# Designing a nanobody against a CHAT domain-containing protein

Target, a CHAT domain-containing protein from Bacteroidota: MAVKNTKTNYGVYIIESLRSNDFADGENLSAILELCKIDSIYSWADTIADFKRLIMDFKTSQFRYLHLSCHASNTGITINGEELSNADLQVILHGGLENKRVFMSACKGGNRDIASRIISTCKVLSLIGTPIDLPFEKSVLFWPSFYHLMNEIDQNKMTRSDIKENLKKCVELFGVPINYFSRISNSSRQIRRLKIRPDKPMDNRKLLVKLGII

Starting nanobody: QVQLVESGGGLVQAGGSLKVSCAASGRTVRTLVLAWFRQAPGKEREFVSGIRWSGRTAYADSVKGRFTISRDNTKNTVSLQMDSLKPEDTAVYYCAAAQIYIAGSWEPLYFPYWGQGTQVTVSS

Folding the sequences together gives this model.
């Protein structure tokens, strides 16, 4: 039996759950990553049961990076219209995610409640997401750009300093605020929150006025 | 648990057209990546066409411009319209499905669900 290249996979494992008429942002990301020669697996979660199975598949895989594409709020995520609270998500993510990183392509997915649960109790290495409602047109540009920049620096692993640097570039370019939550050390239950904002910040009020929302 | 049943195969003259269809049950096609493969006598099963969740399609070079894959979420079917048929297109056509798409790969190994196949014969 020849088993070769069973090493860690530094590609992106994408789990998406949106409504049938939503733009498939996560599959769009998968297609762009394929063009960039960045490994990826894409799966659609139609039910919470699907989501649980897909998370277990990720946990047992050689992939280190999980990208969740779904609707969310400060209190949880939605799987095809069904709500999954942050507490439920914590239970689902518990175990098997040590040294793995989570990227939340979801509105308000970079909130402290979910980050504290995932990093402190589930031992996820980092959670990266935005604290605001993020429109699809920005999401479809932000994430592929970030993954491309990371891959240009190191085709294998992501270091904390490289993540910080490339998040700053993408935040400045697209005006998307990001929270980067990480573990302080393996022996600590404390988490670090790095708020990444444009150098000359467009506050939320100015952004909403520019978009014609207020 | 996904079940797939192909239909629409038959005999057609070279230059003609034929549509094969695949009815899925157990799961909606919008939650699957779907593909058509074919196997001619004495040859290995080969990729023909595939369709992803977003509607993105892929085609083998030998069928590009002649074959069109489509999906109907209401009828829960995936179809392959085959135009400008050649004798070389003669094969058993198989519908296949998976819940996971591995980027850049349309290998039979990655598809756990298969139909029994439908025969397409193109005569000269």
């Amino acid at each position: 039996m020849a088993v070769k290249n069973t090493k860690t996979n530094y590609g992106v494992y994408i789990i998406e759950s949106l409504r049938s008429n939503d733009f498939a942002d996560g599959e769009n990301l998968s297609a762009i990553l394929e063009l960039c020669k960045i490994d990826s697996i894409y799966s659609w979660a139609d039910t919470i049961a699907d989501f649980k199975r897909l998370i277990m598949d990720f946990k047992t895989s050689q992939f280190r990076y999980l990208h969740l594409s779904c609707h969310a709020s400060n209190t949880g995520i939605t799987i095809n219209g069904e709500e999954l609270s942050n507490a439920d998500l914590q239970v689902i993510l518990h175990g098997g995610l040590e040294n793995k990183r989570v990227f939340m392509s979801a509105c308000k997915g970079g909130n402290r409640d979910i980050a504290s649960r995932i990093i402190s109790t589930c031992k996820v290495l980092s959670l990266i997401g935005t604290p605001i409602d993020l429109p699809f047109e920005k999401s479809v540009l932000f994430w592929p750009s970030f993954y491309h920049l990371m891959n240009e620096i190191d085709q294998n692993k992501m270091t904390r300093s490289d993540i910080k640097e490339n998040l700053k570039k993408c935040v400045e370019l697209f005006g998307v605020p990001i929270n980067y939550f990480s573990r302080i050390s393996n022996s600590s239950r404390q988490i670090r929150r790095l708020k990444i904002r444009p150098d000359k910040p467009m506050d939320n009020r100015k952004l909403l006025v520019k978009l014609g929302i207020i | 648990q996904v079940q797939l049943v192909e239909s629409g195969g038959g005999l057609v003259q070279a230059g003609g057209s034929l549509k094969v269809s695949c009815a899925a049950s157990g799961r909606t096609v919008r939650t699957l990546v779907l593909a058509w493969f074919r196997q001619a006598p004495g040859k290995e099963r080969e990729f023909v066409s595939g369709i992803r969740w977003s509607g993105r399609t892929a085609y083998a070079d030998s069928v590009k411009g002649r074959f069109t894959i489509s999906r109907d979420n209401t009828k829960n079917t995936v179809s392959l319209q085959m135009d400008s048929l050649k004798p070389e297109d003669t094969a058993v056509y198989y519908c296949a499905a998976a819940q996971i798409y591995i980027a850049g790969s349309w290998e039979p190994l990655y598809f756990p669900y298969w139909g029994q196949g439908t025969q397409v014969t193109v005569s000269s």

The site on the target combined a helix carrying Glu27, Ala31 and Glu34, a strand running from Ser40 to Trp44, and a nearby patch containing Asp46 and Asp50. The nanobody's first binding loop, CDR1, faced the aspartates, while CDR2 and CDR3 met the helix and strand. Residues are numbered sequentially along each chain, without an antibody numbering scheme.

All structures and binding outcomes here were computed, not measured.

## Round 1: Arg27 to Thr and Trp53 to Arg

Introduced together, Arg27 to Thr and Trp53 to Arg were a predicted setback for binding. The binder's Arg27 had formed a salt bridge with target Asp50, whereas threonine made no lasting contact. Trp53 had rested against target Glu27, Tyr42 and Trp44, and arginine retained only Trp44. Either loss could have been responsible.

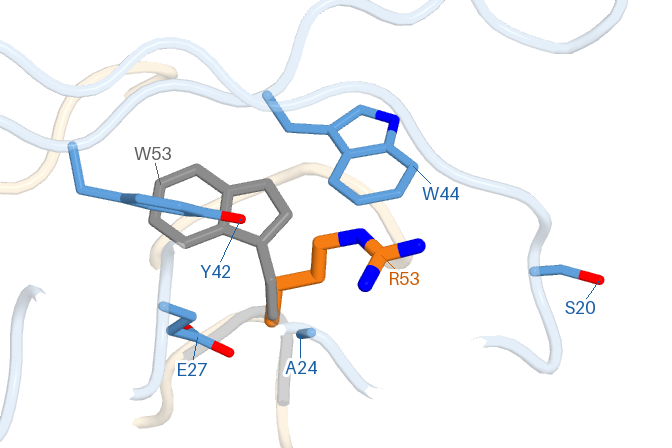
Trp53 to Arg near target Glu27, Tyr42 and Trp44, with the old side chain gray, the new one orange and target residues blue. Each close-up shows one of several predicted models, with close polar atoms joined by dashes; the description keeps to bonds found in a majority of the models.

## Round 2: Arg56 to Ser

Compared with the running best, still the starting design, the binder carrying Arg56 to Ser showed a large loss of predicted affinity. Arginine had hydrogen-bonded to target Asn28 and lain against Ala31. The variant could not be placed reliably on the target, perhaps because serine was too short to reach this helix.

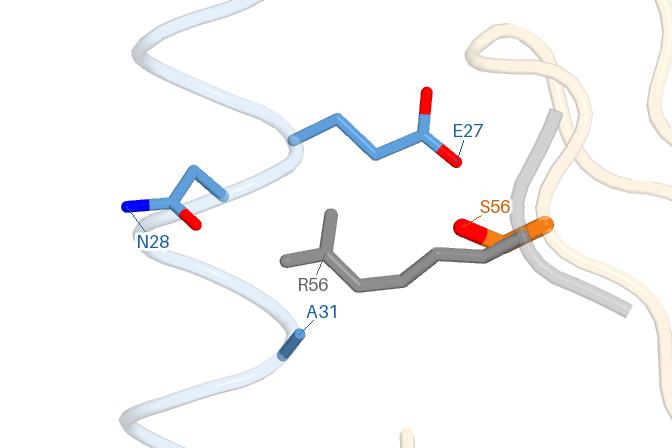
Arg56 to Ser beside target Glu27, Asn28 and Ala31.

## Round 3: Arg27 to Tyr and Tyr101 to Arg

According to the prediction, the variant with Arg27 to Tyr and Tyr101 to Arg bound far worse than the running best. It gave up both the arginine that paired with target Asp50 and the tyrosine that hydrogen-bonded to target Glu34. No dependable complex emerged, and the two effects could not be separated.

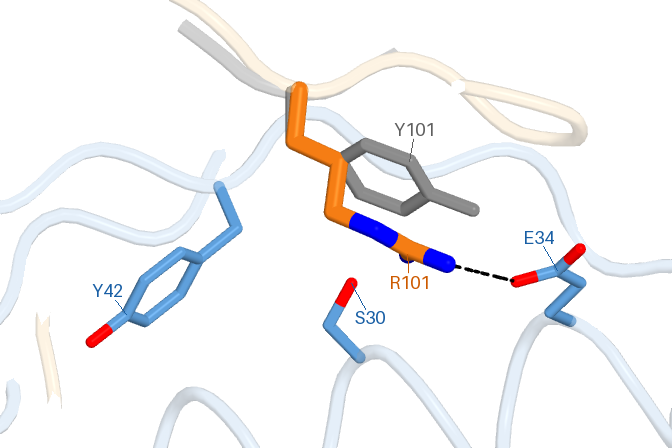
Tyr101 to Arg near target Ser30, Glu34 and Tyr42.

## Round 4: Arg56 to Tyr and Ile102 to Val

Predicted binding after Arg56 to Tyr and Ile102 to Val was on par with the running best. Tyr56 lost the hydrogen bond to target Asn28 but lay against Glu27 and Ala31, so a large ring may have substituted for arginine's long chain. Val102, like isoleucine, only grazed the target strand. Neither change was kept.

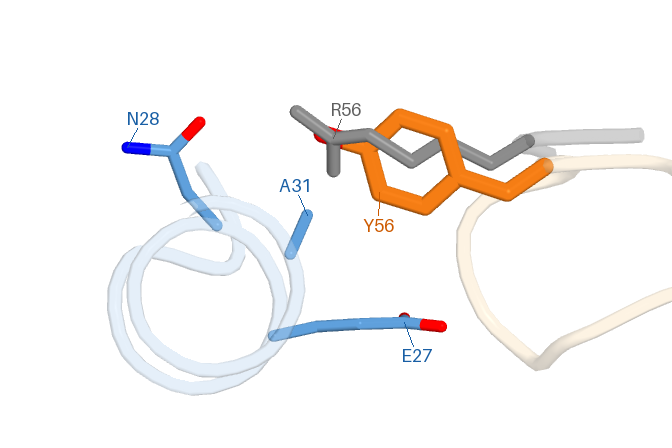
Arg56 to Tyr beside target Glu27, Asn28 and Ala31.

## Round 5: Leu109 to Lys

With Leu109 to Lys, the binder was predicted to bind more strongly and became the running best. Leucine had made no persistent contact, and lysine merely brushed target Met1. Elsewhere, the binder's Ile102 gained contact with target Val3. The loop may have settled differently, but these contacts did not clearly explain the gain.

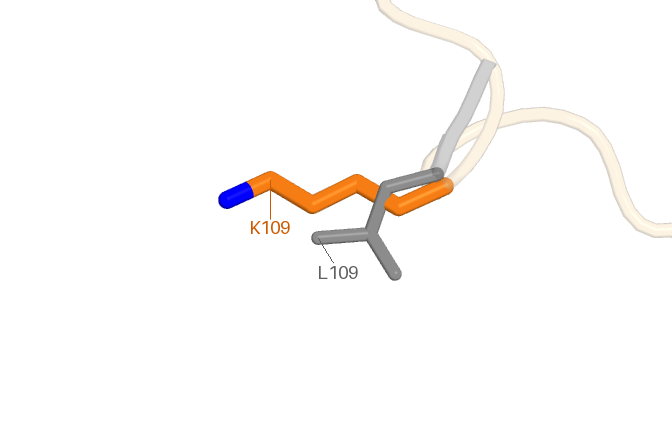
Leu109 to Lys, with no target residue close enough to be drawn.

## Round 6: Arg52 to Phe

For Arg52 to Phe, binding was expected to rise, and the change was carried forward. Arginine had formed salt bridges with target Glu27 and Glu34, while phenylalanine simply leaned against Glu27. The binder's Trp53 gained a backbone hydrogen bond to Glu27, and its Arg56 left target Asn28 and Ala31, pairing with Glu27 instead.

Salt bridges must repay the cost of stripping water from their charges. An uncharged ring may have covered the helix at less cost while leaving Glu27 to neighboring residues.

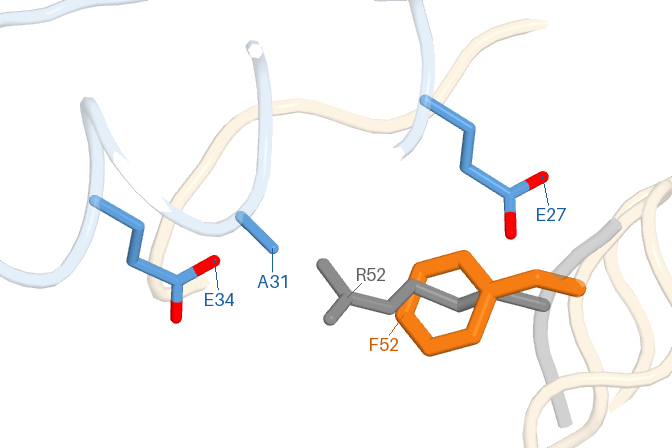
Arg52 to Phe facing target Glu27, Ala31 and Glu34.

## Round 7: Arg56 to Asn

Introduced into this binder, Arg56 to Asn was a setback for predicted binding. The salt bridge with target Glu27 gave way to a faint contact. Like serine, asparagine probably lacked the reach of arginine or tyrosine.

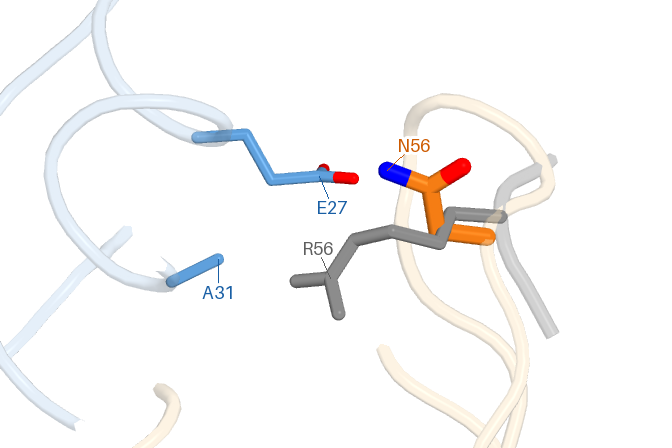
Arg56 to Asn beside target Glu27 and Ala31.

## Round 8: Ile102 to Trp

Relative to the running best, the binder carrying Ile102 to Trp showed essentially unchanged predicted affinity. Isoleucine had only skimmed target Ser40 and Ile41, while tryptophan settled against Ile41 and Phe63. There was apparently room for bulk but little reward for it, and isoleucine stayed.

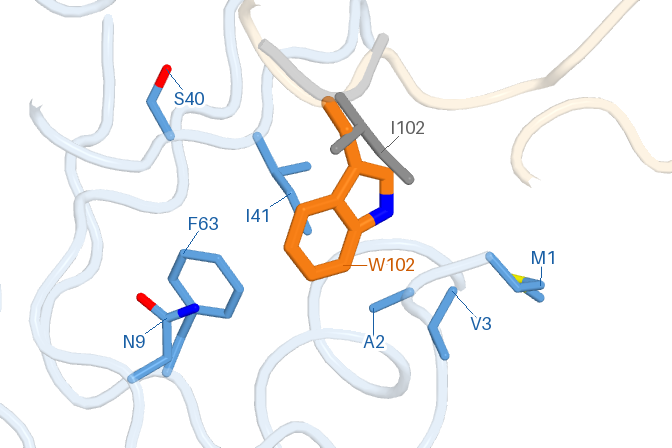
Ile102 to Trp near target Val3, Ser40, Ile41 and Phe63.

## Round 9: Gly104 to Ser

The prediction had the Gly104 to Ser variant binding far worse than the running best. Serine preserved glycine's backbone hydrogen bond to target Glu34 and added another through its side chain. However, contacts shifted elsewhere, with the binder's Ile100 leaving target Ile41 and its Trp53 leaving Ser43. Glycine permits backbone angles that strain other residues, and the loop may have needed that freedom.

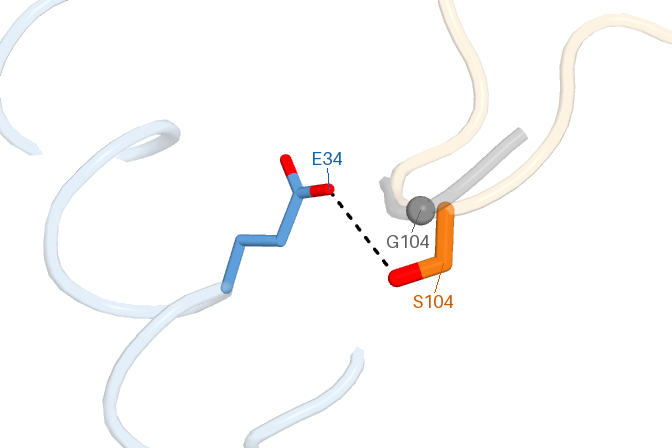
Gly104 to Ser next to target Glu34.

## Round 10: Tyr110 to Leu

Modelled binding after Tyr110 to Leu roughly matched that of the running best. Neither side chain stayed in contact with the target, which probably explained the indifference. Tyrosine was retained.

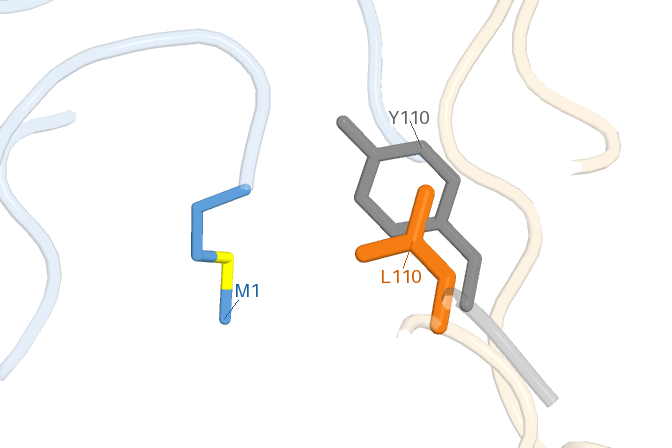
Tyr110 to Leu, with target Met1 nearby.

## Round 11: Ser54 to Leu and Arg56 to Tyr

With Ser54 to Leu and Arg56 to Tyr, the binder was predicted to bind much more weakly, and its position on the target became uncertain. Ser54 had hydrogen-bonded to target Glu27 through both backbone and side chain, and Arg56 had supplied a salt bridge. Leucine and tyrosine offered neither the serine's hydroxyl nor the arginine's charge. Tyr56 had been tolerated in round 4, but that was before Arg52 was replaced, so leucine could not be singled out.

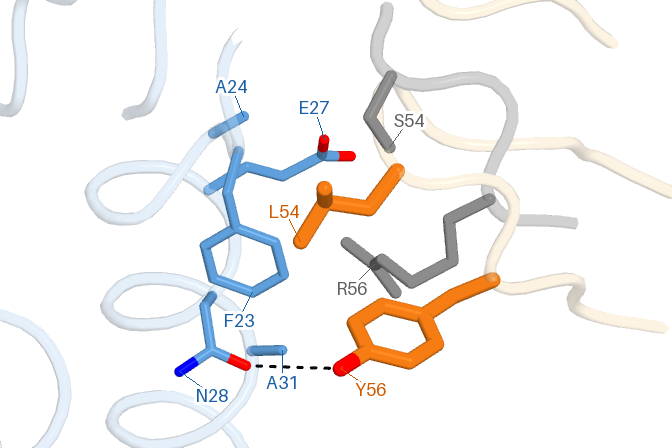
Ser54 to Leu and Arg56 to Tyr near target Ala24, Glu27, Asn28 and Ala31.

## Round 12: Tyr101 to Met

For Tyr101 to Met, binding was expected to fall sharply. Tyrosine had linked two parts of the target, hydrogen-bonding to Glu34 on the helix and pairing backbone to backbone with Tyr42 on the strand. Methionine yielded no trustworthy binding arrangement. Since it offers the same backbone groups, the missing ring and hydroxyl were the likely cause.

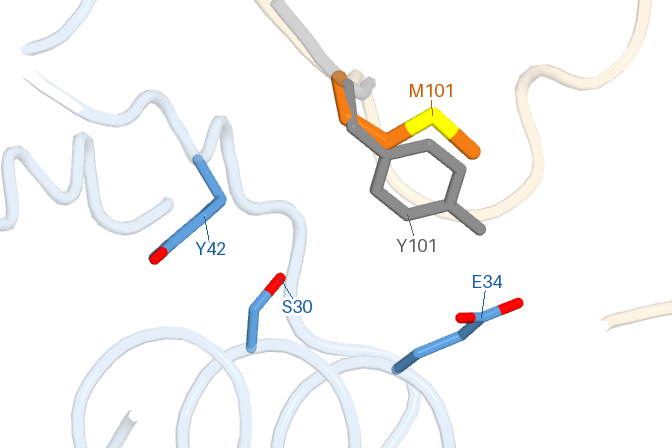
Tyr101 to Met near target Ser30, Glu34 and Tyr42.

## Round 13: Thr31 to Ser and Gln99 to Glu

Together, Thr31 to Ser and Gln99 to Glu improved predicted binding, and both entered the running best. Threonine had rested against target Asp46, whereas serine only lightly touched Asp46 and Asp50. Glu99 kept glutamine's backbone hydrogen bond to target Ser43. These contacts did not explain the gain, and neither change could be credited alone.

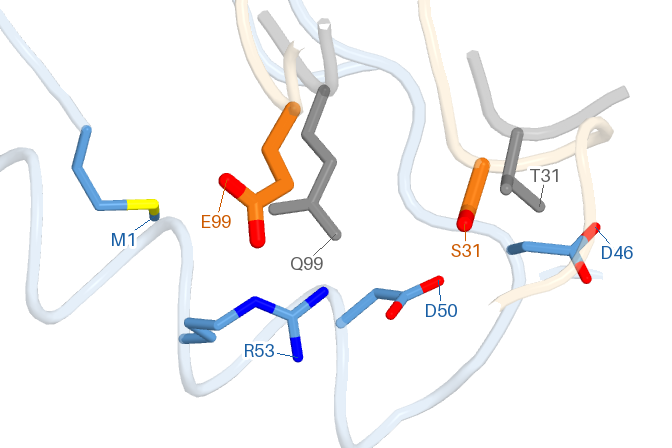
Thr31 to Ser and Gln99 to Glu, with target Met1, Asp46, Asp50 and Arg53.

## Round 14: Gly104 to Tyr

Against the running best, the binder carrying Gly104 to Tyr showed a steep drop in predicted affinity. Tyrosine kept the backbone bond to target Glu34, lay against Glu34 and Lys37, and hydrogen-bonded to the backbone of Ile38. As with serine, extra contacts accompanied a poorer prediction, again suggesting that the loop needed glycine's flexibility or small size.

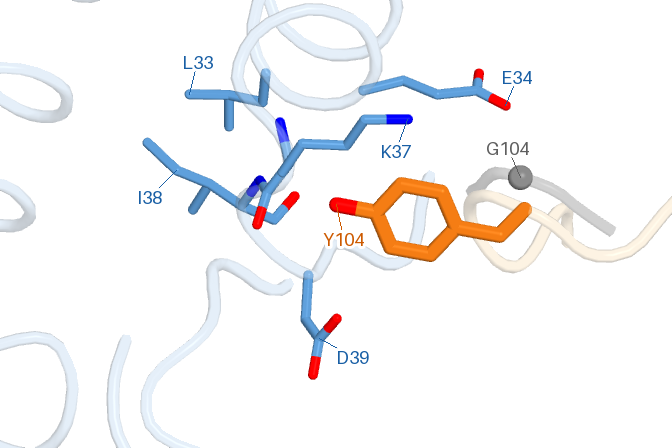
Gly104 to Tyr beside target Glu34, Lys37 and Ile38.

## Round 15: Phe52 to Arg

According to the prediction, the Phe52 to Arg variant bound far worse than the running best. The restored arginine replaced the ring's contact with a salt bridge to target Glu27, but the binder's Arg56 lost its own bridge to that residue. The two arginines may have competed for one carboxylate, consistent with round 6.

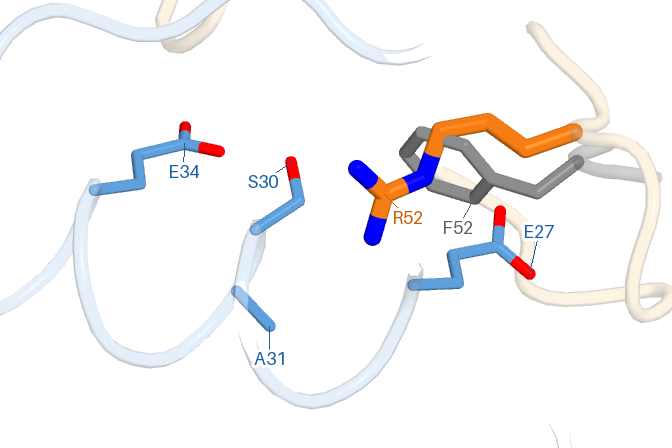
Phe52 to Arg facing target Glu27, Ser30, Ala31 and Glu34.

## Round 16: Trp53 to Arg and Tyr110 to Phe

Predicted binding after Trp53 to Arg and Tyr110 to Phe was much worse than that of the running best, with no reliable docking arrangement. Trp53 had covered target Tyr42, Ser43 and Trp44, while Tyr110 had no lasting contact and had tolerated leucine. Losing tryptophan's broad ring was the likelier cause, although that change was never tested alone.

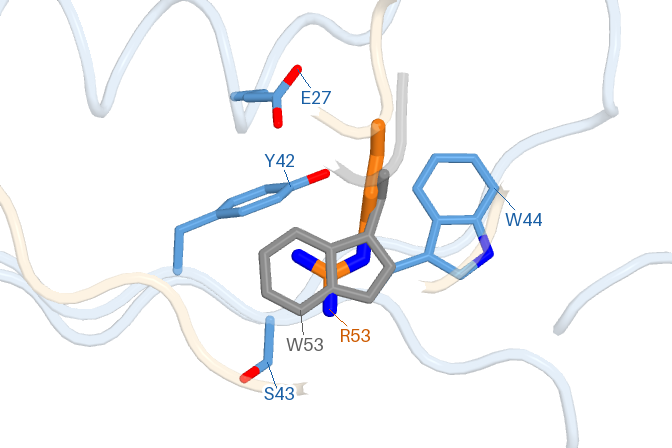
Trp53 to Arg near target Glu27, Tyr42, Ser43 and Trp44.

## Round 17: Tyr101 to Val and Ile102 to Leu

With Tyr101 to Val and Ile102 to Leu, the binder was predicted to bind far more weakly and could not be positioned with confidence. Valine could not reproduce tyrosine's hydrogen bond to target Glu34, while Ile102 had rested against target Val3. Earlier tolerance at position 102 and the methionine result made position 101 the stronger suspect.

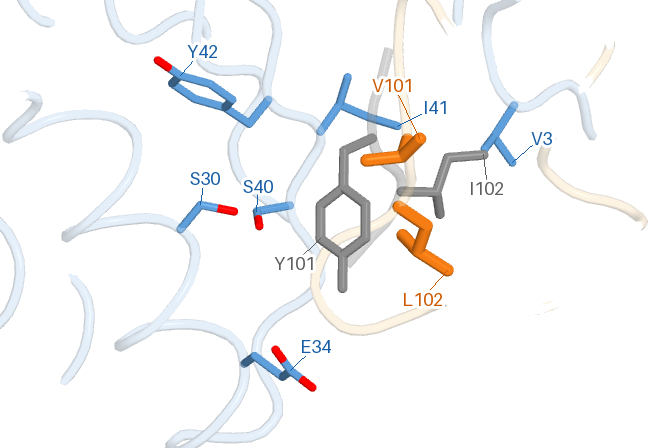
Tyr101 to Val and Ile102 to Leu near target Val3, Glu34, Ile41 and Tyr42.

## The final design

The best design overall came from round 13 and carried Thr31 to Ser, Arg52 to Phe, Gln99 to Glu and Leu109 to Lys. It was predicted to bind far better than the starting nanobody, with a confidently modelled interface.

Final sequence: QVQLVESGGGLVQAGGSLKVSCAASGRTVRSLVLAWFRQAPGKEREFVSGIFWSGRTAYADSVKGRFTISRDNTKNTVSLQMDSLKPEDTAVYYCAAAEIYIAGSWEPKYFPYWGQGTQVTVSS

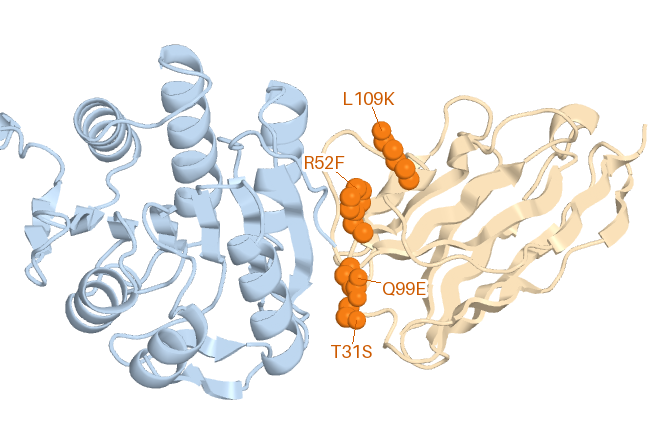
The final complex, with the target pale blue, the binder pale orange and side chains that differ from the start as orange spheres.

## What this target wants

Around target Glu27, the predictions favored an uncharged ring at binder position 52 and a long side chain at 56, where arginine supplied the salt bridge. Ser54 added hydrogen bonds, Trp53 covered the target strand, and the binder's Arg27 and Arg30 paired with target Asp50 and Asp46, though none of these four was tested individually.

In CDR3, the predictions favored Tyr101 and Gly104, both bonded to target Glu34, alongside backbone pairing of binder Tyr101 and Ala103 with the strand. Lys109 and the Ser31 and Glu99 pair were also favored, for unclear reasons, while positions 102 and 110 allowed some variation.

The predictions argued against arginine at 52, short side chains at 56, replacing Tyr101, and adding a side chain at 104, even one that made new hydrogen bonds.